User: What surface of bacterial hypoxanthine phosphoribosyltransferase does this nanobody cover?

The target: MTGFDFATEVISAEDLASRVAELGAAISEDYRGRDPVFVVVLKGSFPFAADLVRHVDFPAEVDFMLLNRFGEGGRVGIAMDLSVPVFDRDVIIVEDVIDTGLTLKVLLRMMRDRGAASVATVALFDKIRRRIADVAIDYRGFEVGDEYLVGYGLDWKGLYRNLPSVWAFLDHDAFVHDPGILADALWG

The starting nanobody: EVQLVESGGGLVQAGGSLRLSCAASGFTTDDYVGTWYRQAPGKEREWVAAIKNPERPGYADSVKGRFTISRDNSKNTVYLQMNSLKPEDTAVYYCNVSLKDSGGLTLHYWGQGTQVTVSS

Structure prediction before any mutation:
Amino acid sequence: MTGFDFATEVISAEDLASRVAELGAAISEDYRGRDPVFVVVLKGSFPFAADLVRHVDFPAEVDFMLLNRFGEGGRVGIAMDLSVPVFDRDVIIVEDVIDTGLTLKVLLRMMRDRGAASVATVALFDKIRRRIADVAIDYRGFEVGDEYLVGYGLDWKGLYRNLPSVWAFLDHDAFVHDPGILADALWG
Amino acid sequence: EVQLVESGGGLVQAGGSLRLSCAASGFTTDDYVGTWYRQAPGKEREWVAAIKNPERPGYADSVKGRFTISRDNSKNTVYLQMNSLKPEDTAVYYCNVSLKDSGGLTLHYWGQGTQVTVSS
């Protein structure tokens, strides 16, 4: 196990690639002949989505959404909306991490309100112990614990999205004090 | 081949009404989805309303109760009736038509847009 006293690698690049291929195959089997649209929720999902859709073995439409949070209002806003309509489409939401499920609940309602014929979710990481909202994940990559994760799109203060594997924080305060601590250890 | 022409935009006072039209040509099926989007200056494009044949219209929360999407299959035209207009409705309104090709893939076609300006 690769690691430091402040962080450890928890999912290797090889394990990520293997699991993403399995998810792509499962989606391909279930959606063959249906013409789905993948709705990728940026920014953290970008490496997962890029790898996932290349395992879908038929032509598929891919579109992107960037959300922002309204801190005081507690509402989810749209910073960049989909470029194509989802009305009467089979929608597959692509997320990196589902924890409370509150954002996913808003997205599911939004897709249904826009008239999607069906809405499913693929999530790379499921923090099921943190779940508050009553939402289902149709395709789950890994069930993970409560530790903060970085790598493969996941970030801390904008750092680490480009790590090829996933690392868990062992000493969260070390990262609060020195956000670049892992970067210095890996690239320093 | 497929062409969409929006019309009906213009300048209107707050509280007024406009009816936008999106005339479609270059296909013969009624099996398509008509959608209106809008884009205000300095903002991202925003979904407004959608309808399919047979209809089940959908609306963004910001326009629900004020706007009505409809279509006339005999004219191959999608309409957006906009009532109780507000200054924040000021935008270029774009029509989209989505239909499937012979291989089952969804293709999207866009009009050039029509300006709606709501003055206070």
């Amino acid at each position: 196990m690769t690691g430091f006293d402040f962080a450890t690698e928890v999912i290797s690049a090889e394990d990520l690639a293997s699991r993403v291929a399995e998810l792509g195959a499962a989606i391909s089997e279930d959606y063959r002949g249906r013409d789905p649209v993948f709705v990728v929720v940026l920014k953290g999902s970008f490496p997962f989505a890029a790898d996932l859709v290349r395992h879908v073995d038929f032509p598929a439409e891919v579109d992107f959404m960037l959300l922002n949070r309204f801190g005081e209002g507690g509402r989810v806003g749209i910073a960049m909306d989909l470029s194509v309509p989802v009305f009467d489409r089979d929608v597959i939401i692509v997320e990196d991490v589902i924890d409370t499920g509150l954002t996913l609940k808003v997205l599911l309602r939004m897709m249904r309100d826009r008239g999607a014929a069906s809405v499913a979710t693929v999530a790379l990481f499921d923090k099921i112990r943190r779940r508050i909202a009553d939402v289902a994940i149709d395709y789950r990559g890994f069930e993970v614990g409560d530790e903060y994760l970085v790598g493969y799109g996941l970030d801390w203060k904008g750092l680490y999205r480009n790590l090829p594997s996933v690392w868990a924080f062992l000493d969260h305060d070390a990262f609060v004090h020195d956000p670049g601590i892992l970067a210095d250890a890996l690239w320093g | 081949e497929v062409q969409l022409v929006e019309s009906g935009g213009g300048l209107v006072q707050a509280g007024g009404s406009l009816r936008l039209s999106c005339a479609a040509s270059g296909f013969t099926t009624d099996d398509y989805v008509g959608t209106w989007y809008r884009q205000a200056p300095g903002k991202e494009r925003e979904w407004v309303a959608a309808i399919k044949n047979p209809e089940r219209p959908g609306y963004a929360d910001s326009v629900k109760g004020r706007f009505t999407i409809s279509r006339d299959n005999s004219k191959n035209t999608v309409y957006l009736q906009m009532n109780s207009l507000k200054p924040e409705d000021t935008a270029v309104y774009y029509c989209n038509v989505s239909l499937k090709d012979s291989g089952g893939l969804t293709l999207h076609y866009w009009g050039q847009g029509t300006q709606v300006t709501v003055s206070s």

Expert: It covers mostly loops. On the target, V84, P85 and F87 form a nonpolar patch, accompanied by P59 and the charged D35, E61, D88, R89, D113 and R114. Numbering runs sequentially along each chain, and every swap is in the binder. All structures and binding changes here are a model's predictions, not observations.

User: Would G104Y, in CDR3, strengthen the binder's grip?

Expert: No, predicted binding stays roughly where it was. The glycine only grazes target D35. Tyrosine rests against target P59, but binder H108 loses contact with target P85. The starting design remains the running best.

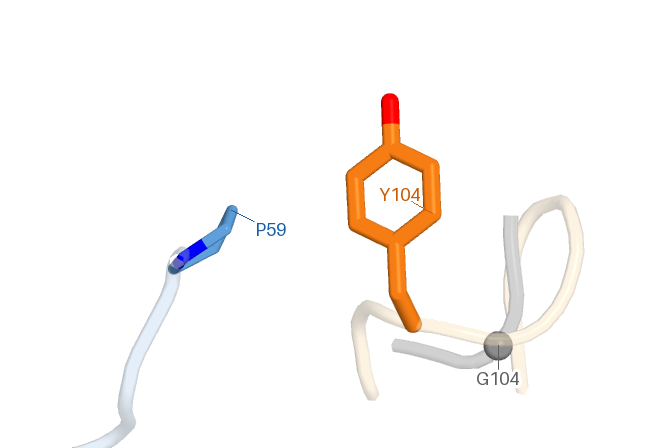
G104Y beside target P59, with the old side chain gray, the new one orange and target residues blue. The close-ups each come from a single predicted structure, whose polar contacts are dashed; the text counts only contacts that most of the models share.

User: Would one expect V33S/K52P to bind less well than the running best?

Expert: Yes, far weaker binding is expected, with no reliable pose. Binder V33 in CDR1 and K52 in CDR2 ordinarily lie against target F87, and K52 forms a salt bridge with target D88. The mutant gives up both a nonpolar side chain and a positive charge, and either could matter.

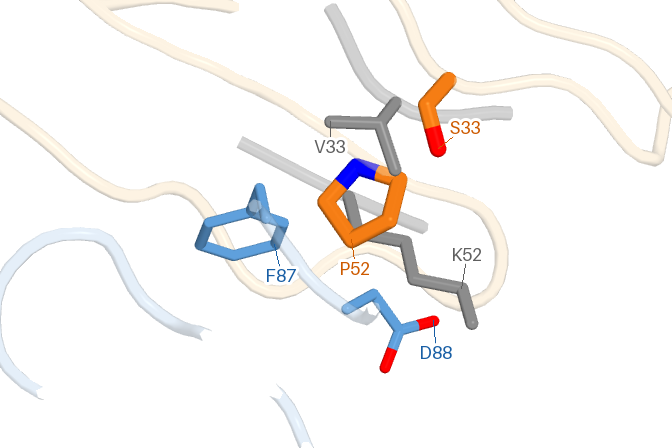
V33S/K52P with target F87 and D88.

User: How does N96F/G104S alter recognition of the target?

Expert: Predicted recognition worsens sharply, and no convincing complex emerges. Binder N96, at the base of CDR3, sits against target P85, where phenylalanine may be too bulky. The serine's share is unknown.

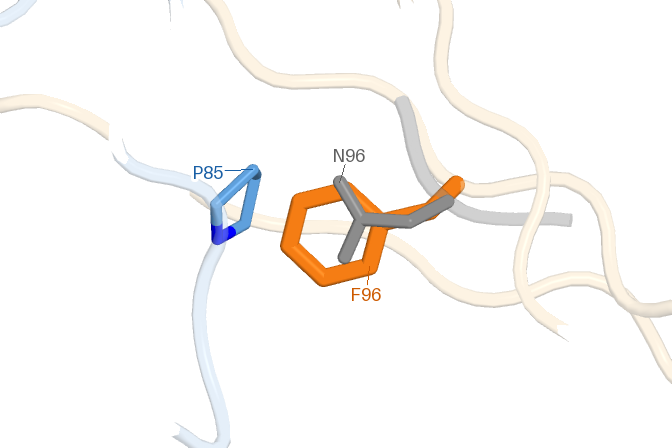
N96F with target P85.

User: Would T35L tighten the grip?

Expert: Yes, it strengthens predicted binding and becomes the running best. Like threonine, this CDR1 leucine meets target P85, and its greasier side chain plausibly suits the proline ring. The contacts alone don't explain the gain: binder Y37 loses its hydrogen bond to target V84's backbone, while binder K52 and N96 ease off target F87 and P85, respectively.

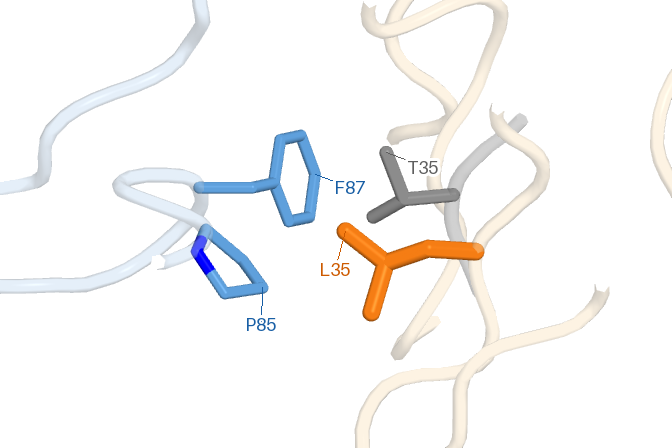
T35L with target P85 and F87.

User: Is R56L/G104N expected to bind less well than the running best?

Expert: Yes, weaker binding is predicted. Binder R56 in CDR2 brushes target F87 and D88, whereas leucine brushes only F87. The asparagine adds a hydrogen bond to target G33's backbone, which may not make up for removing a positive charge near D88.

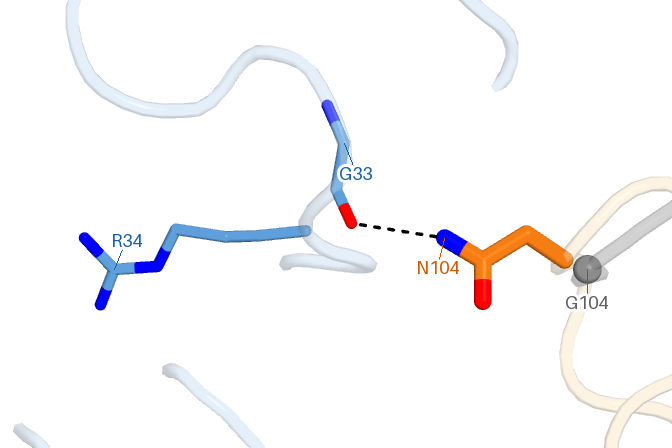
G104N with target G33 and R34.

User: What does T106R do to recognition?

Expert: Predicted recognition is essentially unchanged, so threonine stays. In CDR3, it hydrogen-bonds to target D35 through both backbone and side chain, and leans on target R89. Arginine trades those bonds for a salt bridge to D35 but brings its charge near R89, so gain and cost may cancel.

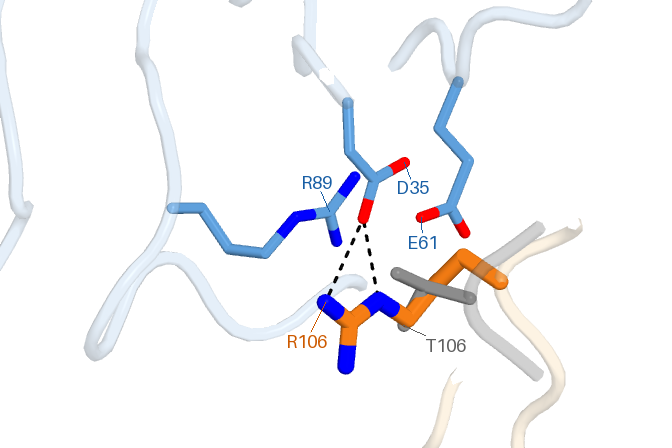
T106R with target D35, E61 and R89.

User: Would I51T/T106A strengthen the grip?

Expert: No, the modelled grip is much weaker, and the binder shifts. Position 51 in CDR2 skims target F87 either way, but alanine loses the threonine's hold on target D35 and R89. Binder L35, L105 and H108 lose contacts too, despite new ones from W47, K52 and Y59. Lost anchoring at D35 is a plausible cause, though I51T may contribute.

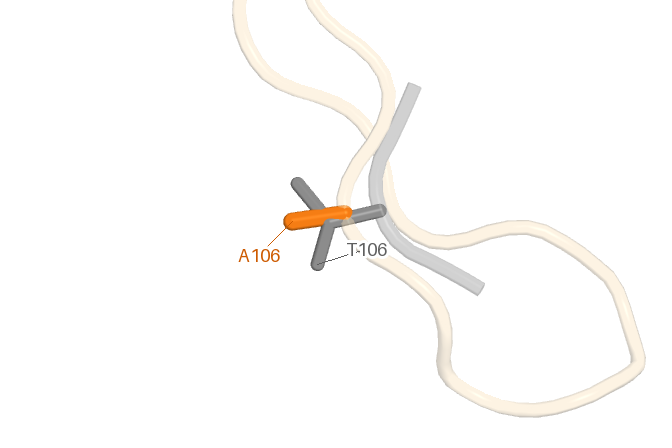
T106A, with the old binder laid onto the new pose and no target residue near enough to draw.

User: Is N96T/D101T predicted to bind less well than the running best?

Expert: No, better binding is predicted, and this mutant becomes the running best. Position 96 still only grazes target P85, and 101 in CDR3 has no lasting contact before or after. Binder H108 gains packing against target V84, so the benefit may be indirect, and neither swap can claim it alone.

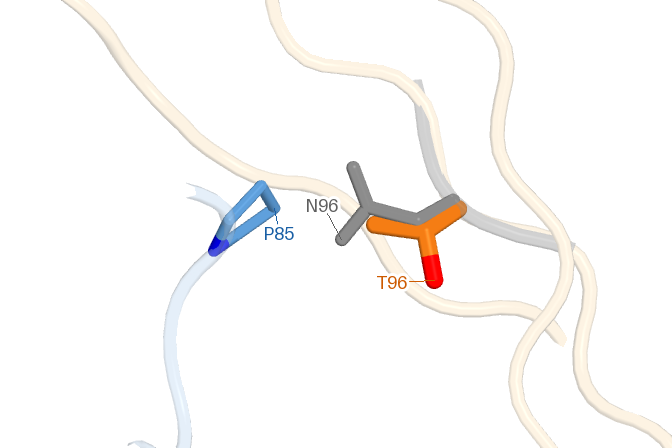
N96T with target P85.

User: How does G58I/H108Y affect recognition?

Expert: It worsens greatly in the prediction. Isoleucine in CDR2 presses against target F87 and R114, where glycine hardly reached F87. Tyrosine in CDR3 keeps the histidine's packing on target V84 and P85, but trades its hydrogen bond to target E61 for bonds to R89 and the P85 backbone. Losing E61 or crowding position 58 could outweigh the additions.

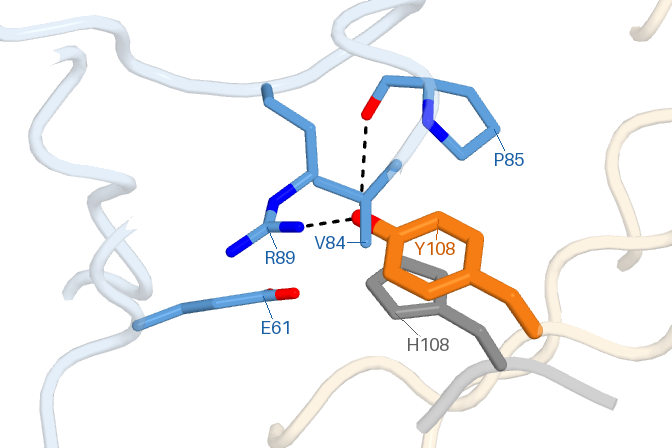
H108Y with target E61, V84, P85 and R89.

User: Would V33L/L105Y improve the grip?

Expert: No, it weakens the predicted grip. The larger side chains keep their partners, target F87 for 33 and target P59 for 105. However, binder Y37 leaves target P85, and binder T106 loses its backbone bond to target D35 and its contact with R89. Added bulk may unsettle these neighbors.

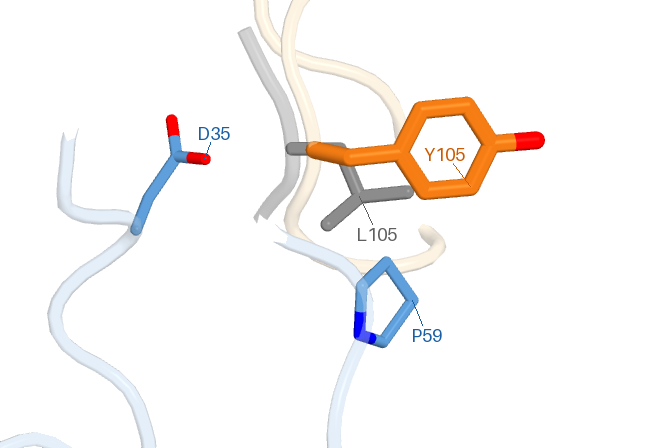
L105Y with target D35 and P59.

User: Is G104E expected to bind less well than the running best?

Expert: Yes, weaker binding is expected. Glutamate only brushes target G33 and D35, and binder H108 slips off target V84. Since tyrosine was tolerated here, negative charge near D35 seems a likelier problem than size.

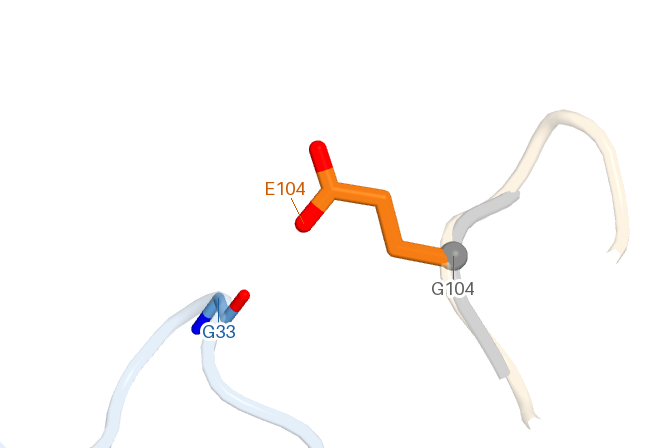
G104E with target G33.

User: How does L35R/R56S change recognition?

Expert: Predicted recognition deteriorates badly, leaving no dependable pose. Arginine puts a charge where leucine met the nonpolar target P85, probably a poor match. The mutant also removes binder R56 from beside target F87, so the blame can't be divided.

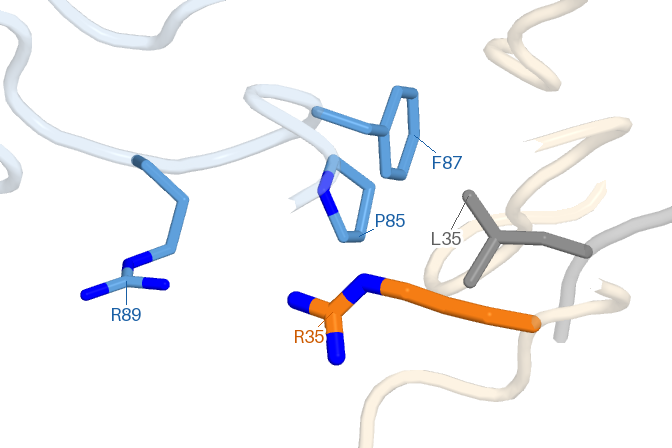
L35R with target P85, F87 and R89.

User: Would T96E/S98L strengthen the grip?

Expert: No, the computed grip is far weaker. Both CDR3 positions originally just skim target P85. Glutamate still does, and leucine packs against it, but binder H108 loses target V84. Charge or extra bulk beside this nonpolar patch may be responsible.

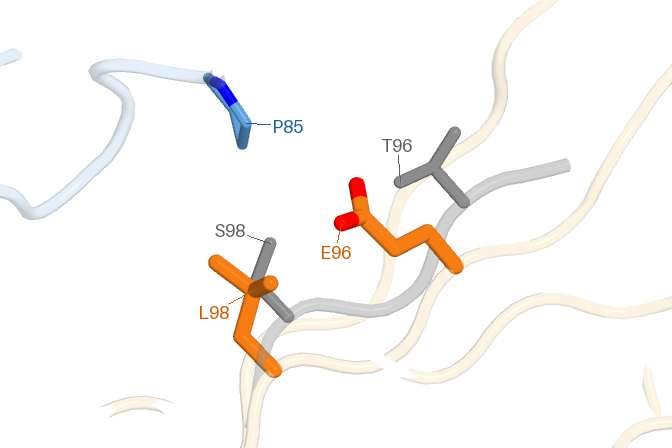
T96E/S98L with target P85.

User: Would one expect P57I/Y59W to bind less well?

Expert: No, better binding is expected, making this the running best. Neither original CDR2 residue holds a steady contact. Isoleucine now grazes target F87, tryptophan grazes target D113, and binder R56 gains a salt bridge to target D88. The pair may help by repositioning that arginine.

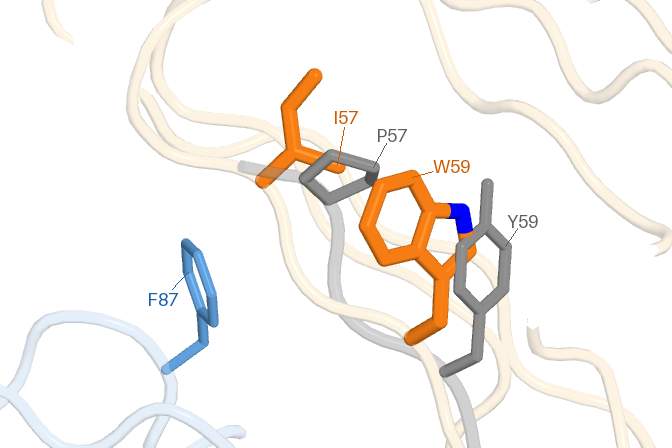
P57I/Y59W with target F87.

User: How does L35F/I57Y alter recognition?

Expert: Modelled recognition worsens. Phenylalanine reaches target F87 as well as P85, while tyrosine, like isoleucine, just brushes F87. Binder H108 loses target V84, suggesting that an aromatic ring at 35 may crowd the patch, though its effect isn't isolated.

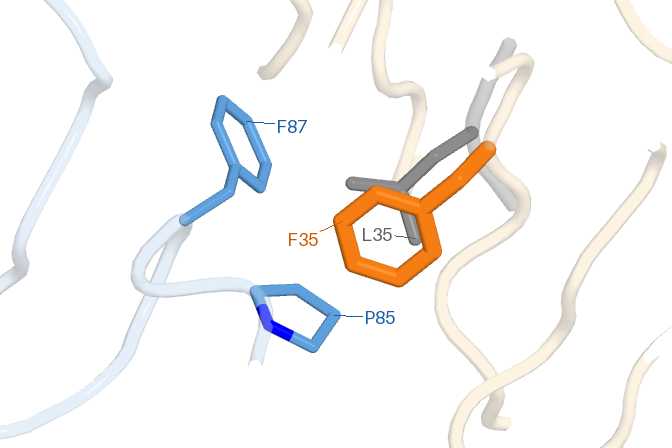
L35F with target P85 and F87.

User: Would I51L/L105F tighten the grip?

Expert: No, predicted binding is about the same, so the running best stands. Phenylalanine rests on target P59 as leucine did, and position 51 loses its faint touch on target F87. Binder K100's salt bridge to target D35 also disappears, with little net effect.

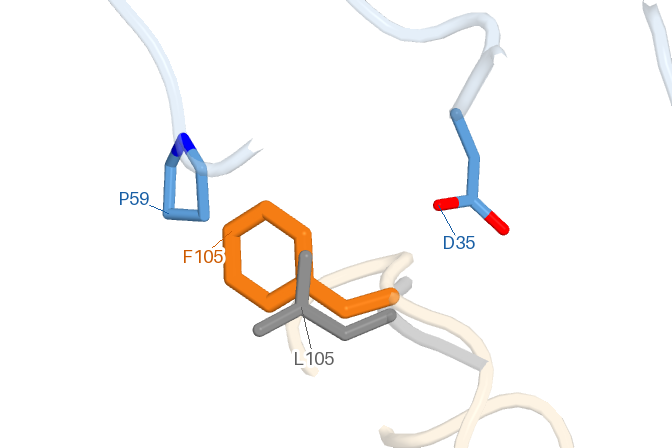
L105F with target D35 and P59.

User: Is K100L/H108F expected to bind less well than the running best?

Expert: Yes, much weaker binding is predicted, without a credible pose. Leucine cannot reproduce the lysine's salt bridge to target D35, nor phenylalanine the histidine's hydrogen bond to target E61. The previous mutant tolerated losing that salt bridge, which casts suspicion on H108F without proving it responsible.

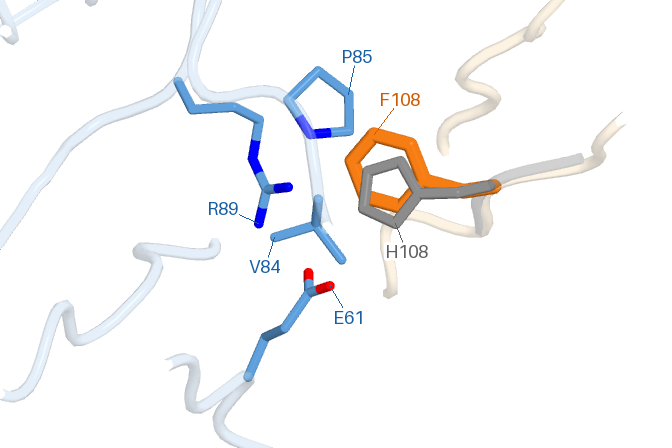
H108F with target E61, V84, P85 and R89.

User: Which design comes out best overall?

Expert: The one carrying T35L/P57I/Y59W/N96T/D101T. It is predicted to bind far better than the start, with moderate confidence in the modelled interface.

Its sequence: EVQLVESGGGLVQAGGSLRLSCAASGFTTDDYVGLWYRQAPGKEREWVAAIKNPERIGWADSVKGRFTISRDNSKNTVYLQMNSLKPEDTAVYYCTVSLKTSGGLTLHYWGQGTQVTVSS

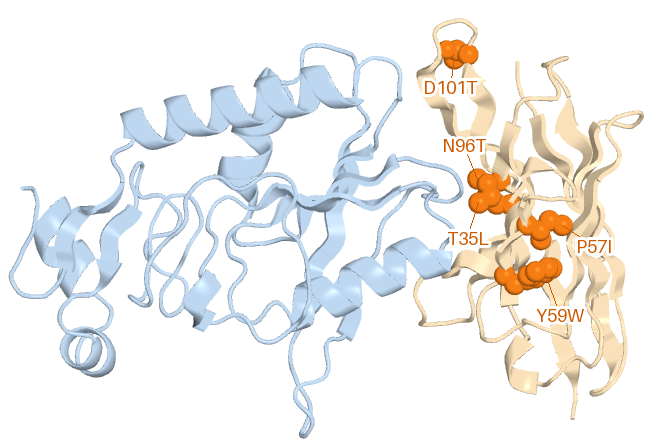
The final complex, with the target pale blue, the binder pale orange and side chains that differ from the start as orange spheres.

User: What does this target want from a binder?

Expert: The predictions favor close nonpolar packing on the target's V84, P85 and F87, supplied by binder V33, L35, Y37, A50 and H108. Leucine at 35 is the one gain traced to a single swap. Binder L105 covers target P59, and binder W47 meets target R114.

Around that patch, they favor partners for the target's acids: binder K52 and R56 for D88, H108 for E61, and T106, with K100, for D35. Threonines at binder 96 and 101 help as a pair, as do I57 and W59.

They disfavor glutamate at binder 104 and, less certainly because those swaps came in pairs, charge or large side chains at 35 and 96, aromatic replacements for H108, and stripping the polar side chains from 52, 56 or 106. Extra contacts alone are a poor guide, since several mutants add them and still lose predicted binding.